# Substitutions in a minibinder against a DUF2017 domain protein

The target is a DUF2017 domain-containing protein from an Actinomycetes bacterium.

Target sequence: MSEPFRRVPEGISIDLPDPLRTWLAEQARAAATDAVQMEHPVHRRLLGPIDPSQDHDDPVTELQRQFGVEGSLGVLIETAHESLLSEVQAEEWIRALQLILAATAARLAITDEETLSRLSEENAEIVTTLQAGISLMIDALDA

Starting binder: MEEMSREDRRKFRRALRYYVENLQLGNYENVDEDELEEIYETLQELKEKYPDEIERDYGGVFDQMIVAVARFRRRRR

Predicted complex (target, then binder):
């Protein structure tokens, strides 16, 4: 197994196949697009209120969260094909990958062990890949 | 206005990994109560120490982690 994320003196090196990088950028764009549509399941999963019994948080809080979401996803989109990330960019990748995972879970209606266990092999592999990416980037930053 | 130290960023990343692996998808199969309590205390401490940075840079993901941990703690009573 190669090291997809590895600490180097300049930051974090990325060794991922180009198709996967393109796919991640596409997922980040889709998550950002879906998140701004208030009726979309992705919106509630990424930007929904802290208290889930409520329909929404106050407008200022929602806007600040939206900027944060758009920022992190934007960094991944802009740097998807870079071979080297700064530590700040790698932190943003972790947040972006977590957001992509959350958007994926919303689209697949993953809410518990039962719904998770019913995923097709293909969708389960997507979830596992995103979780692994987050963990491996964390390992690299912590090295 | 404080920014998170390198040590506290590592604590946050550890909590995030735990959340992603054990809580985000509702998959509680191997949740360890001692680890859950440690993660909950860590997240509460970080929110208290760095309220402005968390609001600015971590948006809703931090709050989603806290709510998920709190809900799981209530279920395990």
């Amino acid at each position: 197994m190669s090291e997809p994320f590895r600490r180097v003196p300049e930051g974090i090196s990325i060794d991922l196949p180009d198709p996967l990088r393109t796919w991640l950028a596409e997922q980040a764009r889709a998550a950002a697009t879906d998140a701004v549509q208030m009726e979309h399941p992705v919106h509630r999963r990424l930007l929904g209120p802290i208290d889930p019994s409520q329909d929404h948080d106050d407008p200022v809080t929602e806007l600040q969260r939206q900027f944060g979401v758009e920022g992190s996803l934007g960094v991944l989109i802009e740097t998807a094909h870079e071979s080297l990330l700064s530590e700040v960019q790698a932190e943003e990748w972790i947040r972006a990958l977590q957001l992509i995972l959350a958007a994926t879970a919303a689209r697949l209606a993953i809410t518990d062990e039962e719904t998770l266990s019913r995923l097709s092999e293909e969708n389960a592999e997507i979830v596992t890949t995103l979780q692994a990416g987050i963990s491996l980037m964390i390992d690299a930053l912590d090295a | 206005m404080e920014e998170m130290s390198r040590e506290d960023r590592r604590k946050f990343r550890r909590a995030l990994r735990y959340y992603v692996e054990n809580l985000q998808l509702g998959n509680y199969e191997n949740v360890d109560e001692d680890e859950l309590e440690e993660i909950y205390e860590t997240l509460q401490e970080l929110k208290e120490k760095y309220p402005d940075e968390i609001e600015r840079d971590y948006g809703g993901v931090f709050d989603q982690m806290i709510v998920a941990v709190a809900r799981f703690r209530r279920r395990r009573r």

Every structure and outcome here is a computational prediction, with no assay behind it.

## R to I at position 13, G to D at position 59

This pair is likely very detrimental to binding, relative to the starting baseline. Binder R13, in helix 1, forms salt bridges with target E91 and D142 and rests against I138 and L141. Isoleucine only packs against E91 and I138. In helix 3, D59 gains a salt bridge to target R95. Losing polar bonds at 13 is a plausible cause, though D59 could contribute.

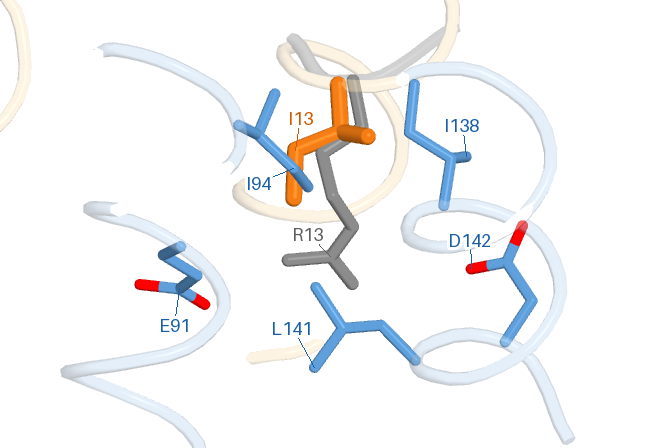
R to I at position 13 near target E91, I138, L141 and D142, with the old side chain gray, the new one orange and target residues blue. The close-ups each come from a single predicted structure, whose polar contacts are dashed; the text goes by what most predictions agree on, which may be fewer bonds.

## R to H at position 13, E to R at position 21

What these substitutions do, basically, is leave predicted binding as it was. Histidine hydrogen-bonds to target E91 and D142 and keeps the packing on I138 and L141. Position 21 only grazes the target either way. This suggests that 13 needs to bond with those acids, but can do without a full positive charge.

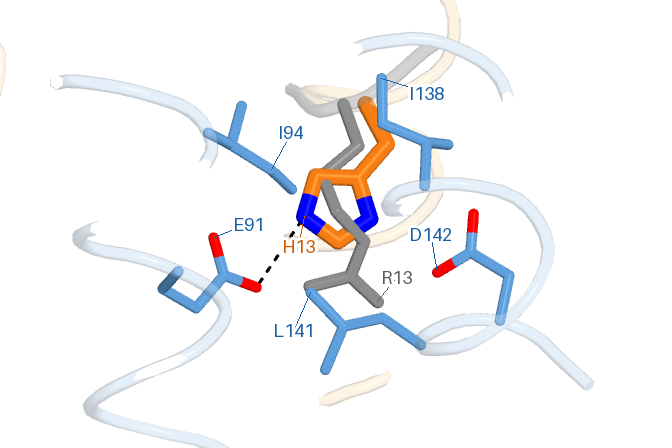
R to H at position 13, with target E91, I138, L141 and D142.

## G to Q at position 60, Q to E at position 64

With these helix 3 substitutions, predicted binding comes out stronger than the baseline. Where glycine offered almost nothing, Q60 lies against target L46 and I50 and hydrogen-bonds to the G48 backbone. E64 trades a hydrogen bond to the target R45 backbone for a salt bridge with that arginine, and also touches I50. Added packing and charge pairing could both help. Both substitutions carry forward as the new baseline.

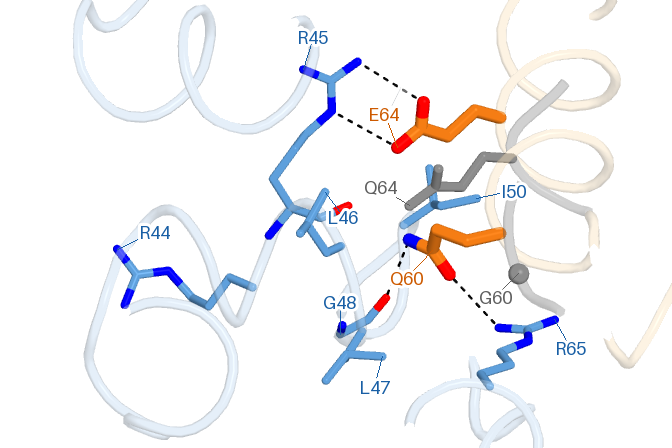
G to Q at position 60 and Q to E at position 64, with target R45, L46, G48 and I50.

## R to Q at position 10, Y to H at position 58

This design is likely neutral for binding, relative to the baseline. Q10, in helix 1, keeps arginine's packing on target D142 and its hydrogen bond to that residue's backbone, neither of which requires a charge. In helix 3, H58 hydrogen-bonds to target R95, where tyrosine packed against it. Both old contacts seem adequately replaced.

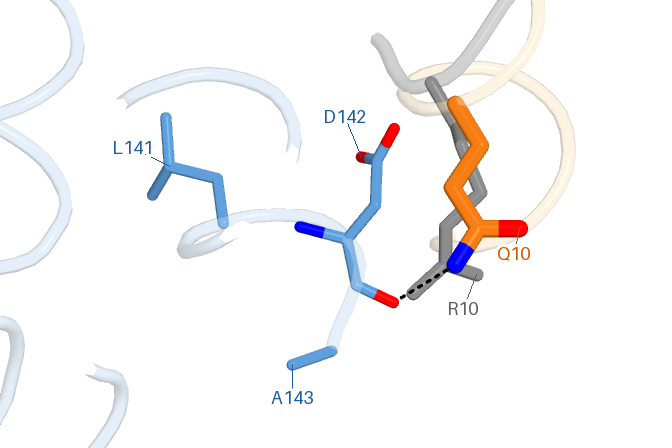
R to Q at position 10, with target L141, D142 and A143.

## R to H at position 9, E to P at position 29

The predicted effect here is to reduce binding. Position 9 just brushes target E91 before and after. In the binder's loop, E29 packs against target E113 and makes a backbone hydrogen bond to it, despite their like charges. Proline has no lasting target contact. Its missing amide hydrogen and rigid backbone may disturb the loop, though H9 cannot be excluded.

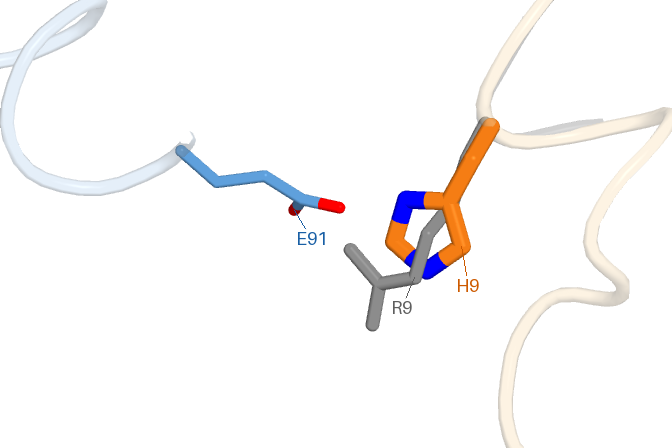
R to H at position 9, with target E91.

## R to G at position 17, L to Q at position 25

Modelled binding comes out far weaker than the baseline. R17, in helix 1, hydrogen-bonds to target S135, packs on I138 and forms a salt bridge with D139. Glycine gives up nearly all of this and also tends to destabilize helices. Loop residue Q25 still reaches target I110 and L116, but presents a polar amide to these hydrophobic side chains. Both changes could be costly.

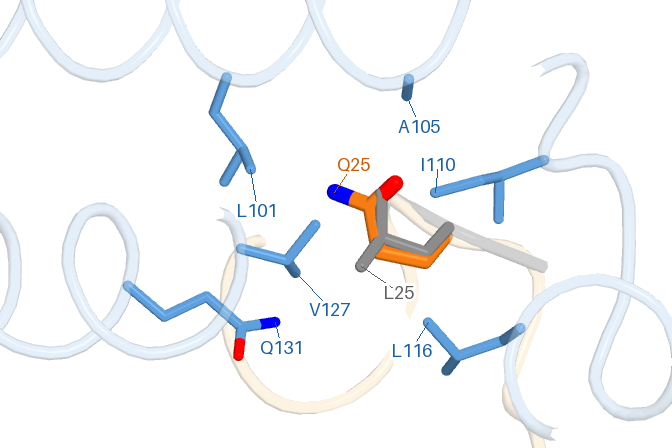
L to Q at position 25, with target I110, L116 and V127.

## R to M at position 10, Y to R at position 19

These helix 1 substitutions are likely very detrimental to binding. M10 stays against target D142 but loses the hydrogen bond to its backbone. Y19 only skims target R45 and Q98, and R19 only Q98. Elsewhere, binder Q24, E55 and Y58 lose contacts. Such small local changes hardly explain the drop; perhaps tyrosine supports the binder's shape, or arginine is unwelcome near target R45.

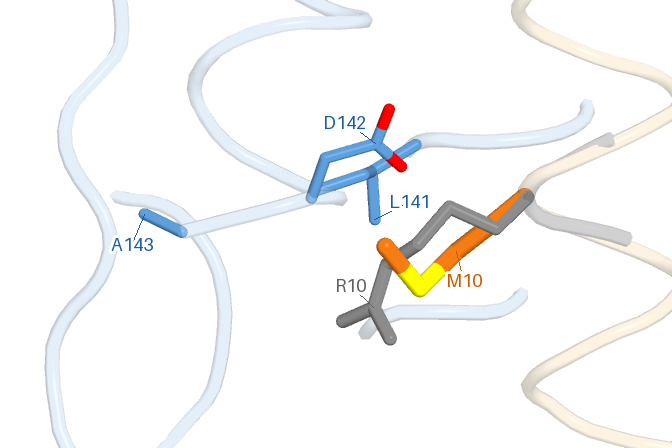
R to M at position 10, with target L141, D142 and A143.

## R to K at position 10, E to K at position 29

What this pair does is leave predicted binding unchanged. K10 loses the hydrogen bond to target D142 while still lying against it, so that bond looks dispensable. K29 keeps the backbone hydrogen bond and packing with target E113. Removing the like-charge pairing brings no evident gain, suggesting that backbone matters more than charge at 29.

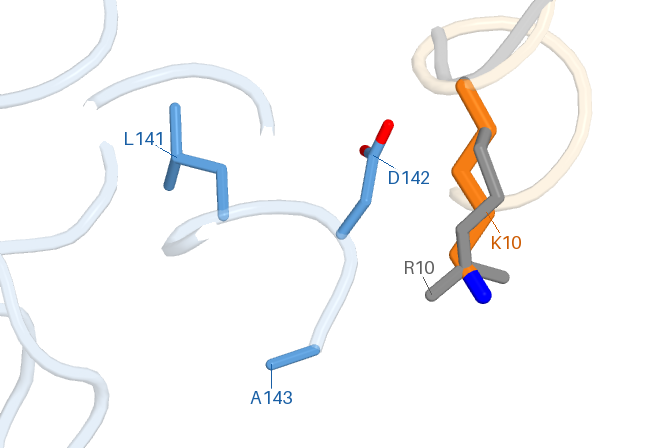
R to K at position 10, with target L141, D142 and A143.

## L to S at position 16, Y to Q at position 19

With these substitutions, computed binding comes out far below the baseline. Both helix 1 positions make only glancing contact near target Q98, before and after, so their direct contacts explain little. However, binder R17 loses a hydrogen bond to target S135, and Q60 and E64 leave target I50. The bulky leucine and tyrosine may help hold the binder in shape.

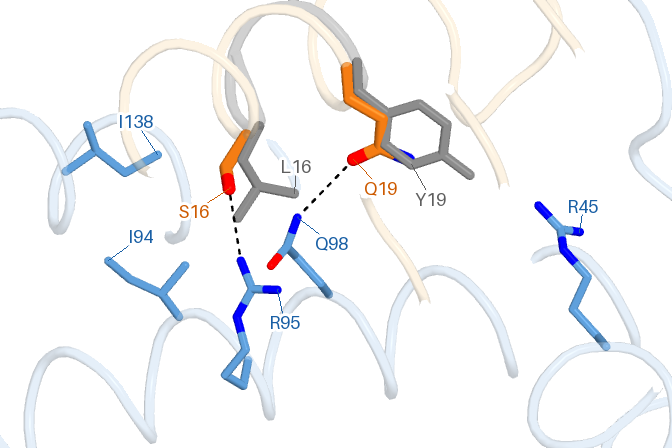
L to S at position 16 and Y to Q at position 19, with target R45, I94, Q98 and I138.

## Q to E at position 60, V to T at position 61

Relative to the baseline, this design is likely detrimental to binding. E60 abandons target L46, G48 and I50 for a salt bridge with R65, while binder E55 and D63 lose theirs to that arginine. T61 keeps valine's packing on target Q98 and adds a hydrogen bond. The new polar contacts apparently do not make up the losses, though either substitution could be responsible.

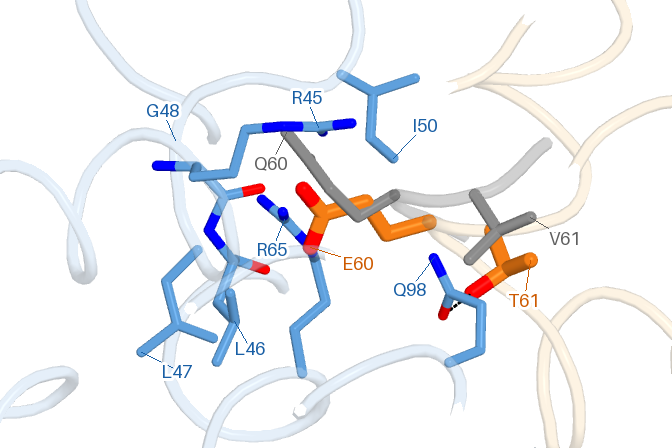
Q to E at position 60 and V to T at position 61, with target L46, I50, R65 and Q98.

## E to G at position 55, Q to D at position 60

These substitutions basically leave modelled binding where it was. G55, in helix 3, gives up packing on target T61 and the salt bridge with R65. D60 loses target G48 and I50 but keeps L46, gaining a salt bridge to R95 and a hydrogen bond to Q98. Gains and losses may cancel, and an acid at 60 can evidently be accommodated.

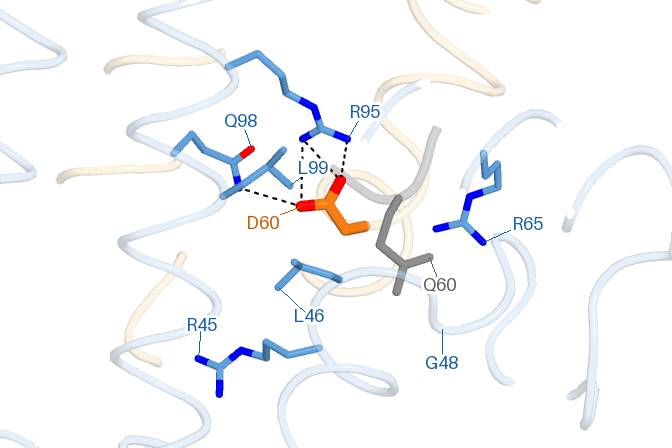
Q to D at position 60, with target L46, R95 and Q98.

## R to Y at position 14, L to Q at position 25

Here predicted binding comes out weaker than the baseline. R14, in helix 1, hardly reaches target D142, and tyrosine makes no stable contact. Q25 keeps target L116 but loses I110. This second drop involving Q25 suggests that the patch prefers a hydrophobic partner, although the substitution is not tested alone.

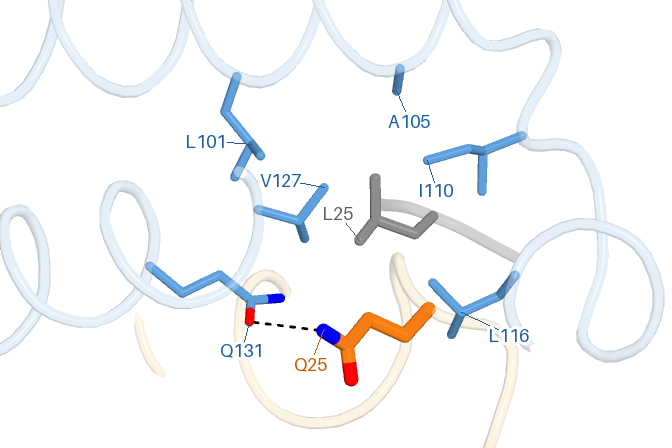
L to Q at position 25, with target I110, L116 and V127.

## E to G at position 55, V to F at position 61

This combination is likely detrimental to binding. G55 loses target T61 and R65. F61 extends valine's packing from target Q98 to R95, while binder Y58 moves off R95 and Q60 leaves target L46. The ring may crowd its neighbors, but glycine could also be costly here without D60 to offset it.

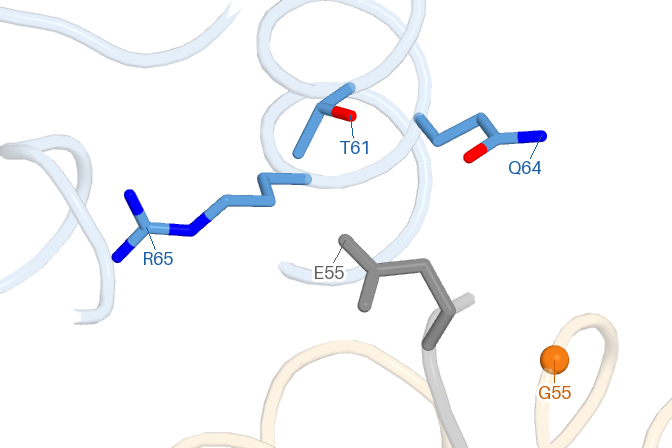
E to G at position 55, with target T61, Q64 and R65.

## V to H at position 20, Y to Q at position 58

What these substitutions do is sharply reduce predicted binding. H20, in helix 1, retains valine's contacts with target Q131 and I134. It adds a hydrogen bond to S135, but binder R17 loses one there. Q58 barely reaches target R95, against which tyrosine packed. A bulkier, polar residue at 20 and the missing ring at 58 are both plausible causes.

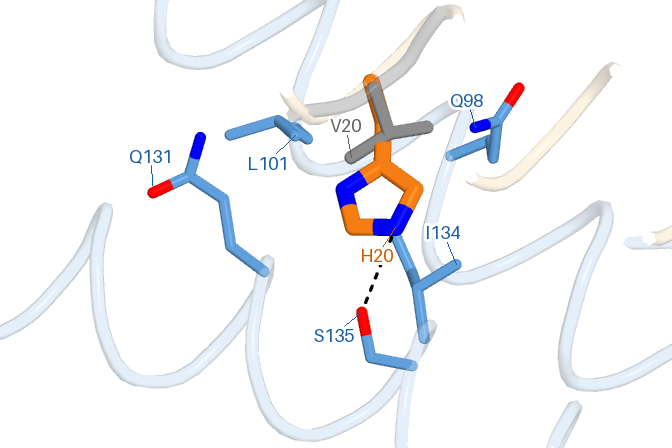
V to H at position 20, with target Q131, I134 and S135.

## R to K at position 10, N to V at position 27

With this pair, computed binding comes out weaker than the baseline. K10 again keeps only its packing on target D142, a change tolerated earlier, so suspicion falls on V27. Valine adds target E113 to asparagine's contact with L116, yet binder Q24 loses its backbone hydrogen bond to target R45. A beta-branched residue may suit this loop's shape poorly.

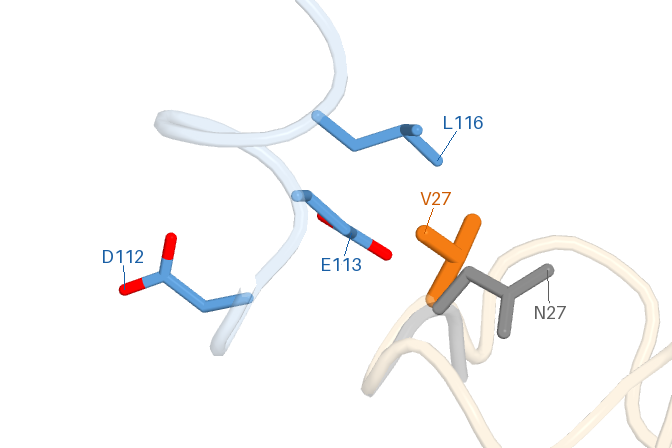
N to V at position 27, with target D112, E113 and L116.

## R to K at position 9, Q to F at position 24

These substitutions are likely detrimental to binding. K9 turns a faint contact with target E91 into a salt bridge. In the loop, F24 extends glutamine's packing on target L101 to A102 and A105, but loses the backbone hydrogen bond to R45. Binder N27 also leaves target L116. The large ring may displace the loop, outweighing the added contacts.

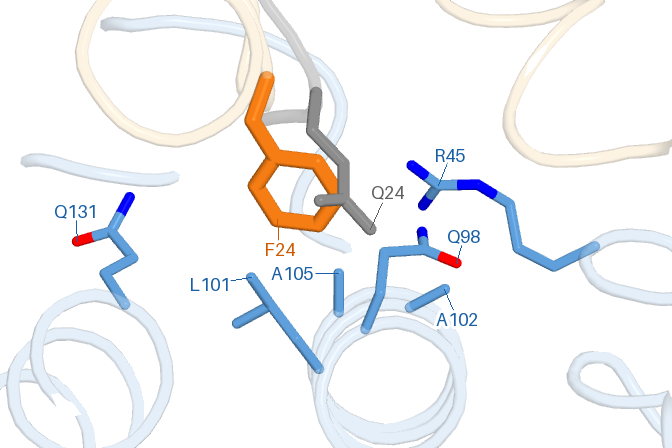
Q to F at position 24, with target R45, L101, A102 and A105.

## E to D at position 21, Q to I at position 24

The predicted effect of this pair is to boost binding. D21, like glutamate, only grazes target Q131. I24 packs against target L101 and A102 while preserving the backbone hydrogen bond to R45. Binder Y19 also gains target Q98, and L25 gains V127. A compact hydrophobic fit at 24 is the likelier explanation, although D21 may contribute. Both carry forward into the baseline.

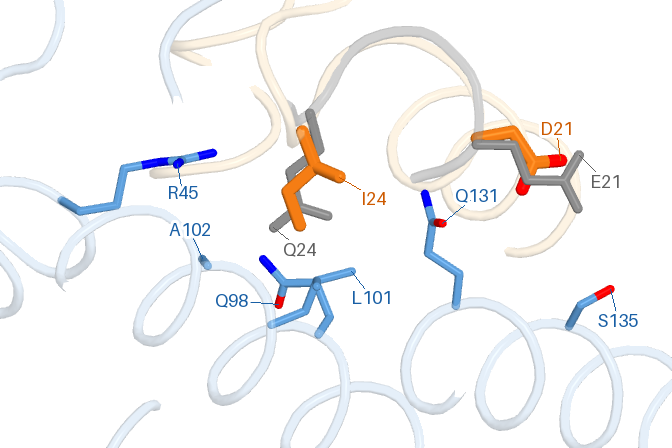
E to D at position 21 and Q to I at position 24, with target R45, L101, A102 and Q131.

## R to K at position 10, I to E at position 24

Modelled binding comes out weaker than the new baseline. K10 once more loses its hydrogen bond to target D142. E24 gains a salt bridge with target R45 and a hydrogen bond to Q98, keeping L101 but losing A102. Binder Y19 loses target R45 and Q98, and L25 loses I110. Since K10 was tolerated before, hydrophobic packing at 24 seems worth more than the added polar bonds.

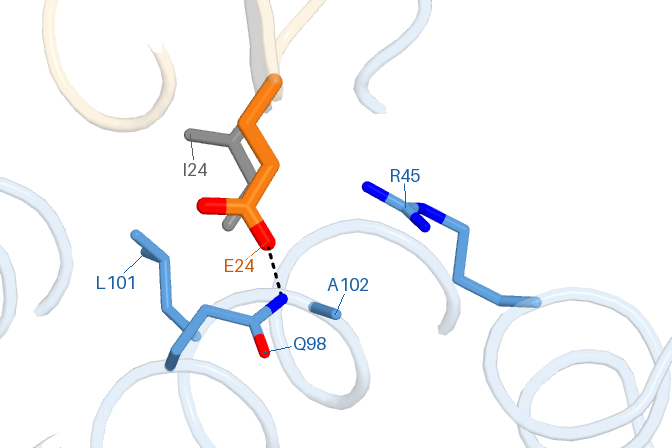
I to E at position 24, with target R45, Q98, L101 and A102.

## What the predictions favor

The best design carries D21, I24, Q60 and E64. It is predicted to bind far better than the start, with a confidently modelled interface.

Final binder: MEEMSREDRRKFRRALRYYVDNLILGNYENVDEDELEEIYETLQELKEKYPDEIERDYGQVFDEMIVAVARFRRRRR

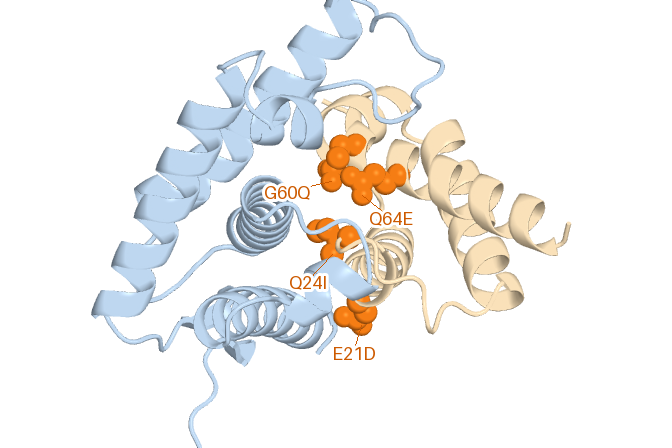
The final complex, with the target pale blue, the binder pale orange and side chains that differ from the start as orange spheres.

Because substitutions come in pairs, these preferences are inferences. In binder helix 1, the predictions favor arginine or histidine at 13 for target E91 and D142, R17 for target S135 and D139, and compact V20 against target Q131 and I134. Binder L16 and Y19 look worth keeping, while 10 tolerates glutamine or lysine.

In the binder's loop, they favor moderately sized hydrophobic residues: I24 against target L101 and A102, and L25 against target I110, L116 and V127. Binder N27 and the backbone bond from 24 to target R45 are best preserved.

In binder helix 3, they favor a ring at 58 beside target R95, valine at 61, Q60 against target I50, and E64 paired with target R45.

They disfavor removing the polar side chains at binder positions 13 and 17, a bulky ring or an acid at 24, glutamine at 25 and proline at 29. An extra salt bridge is no guarantee of stronger predicted binding when existing packing or backbone bonds are lost.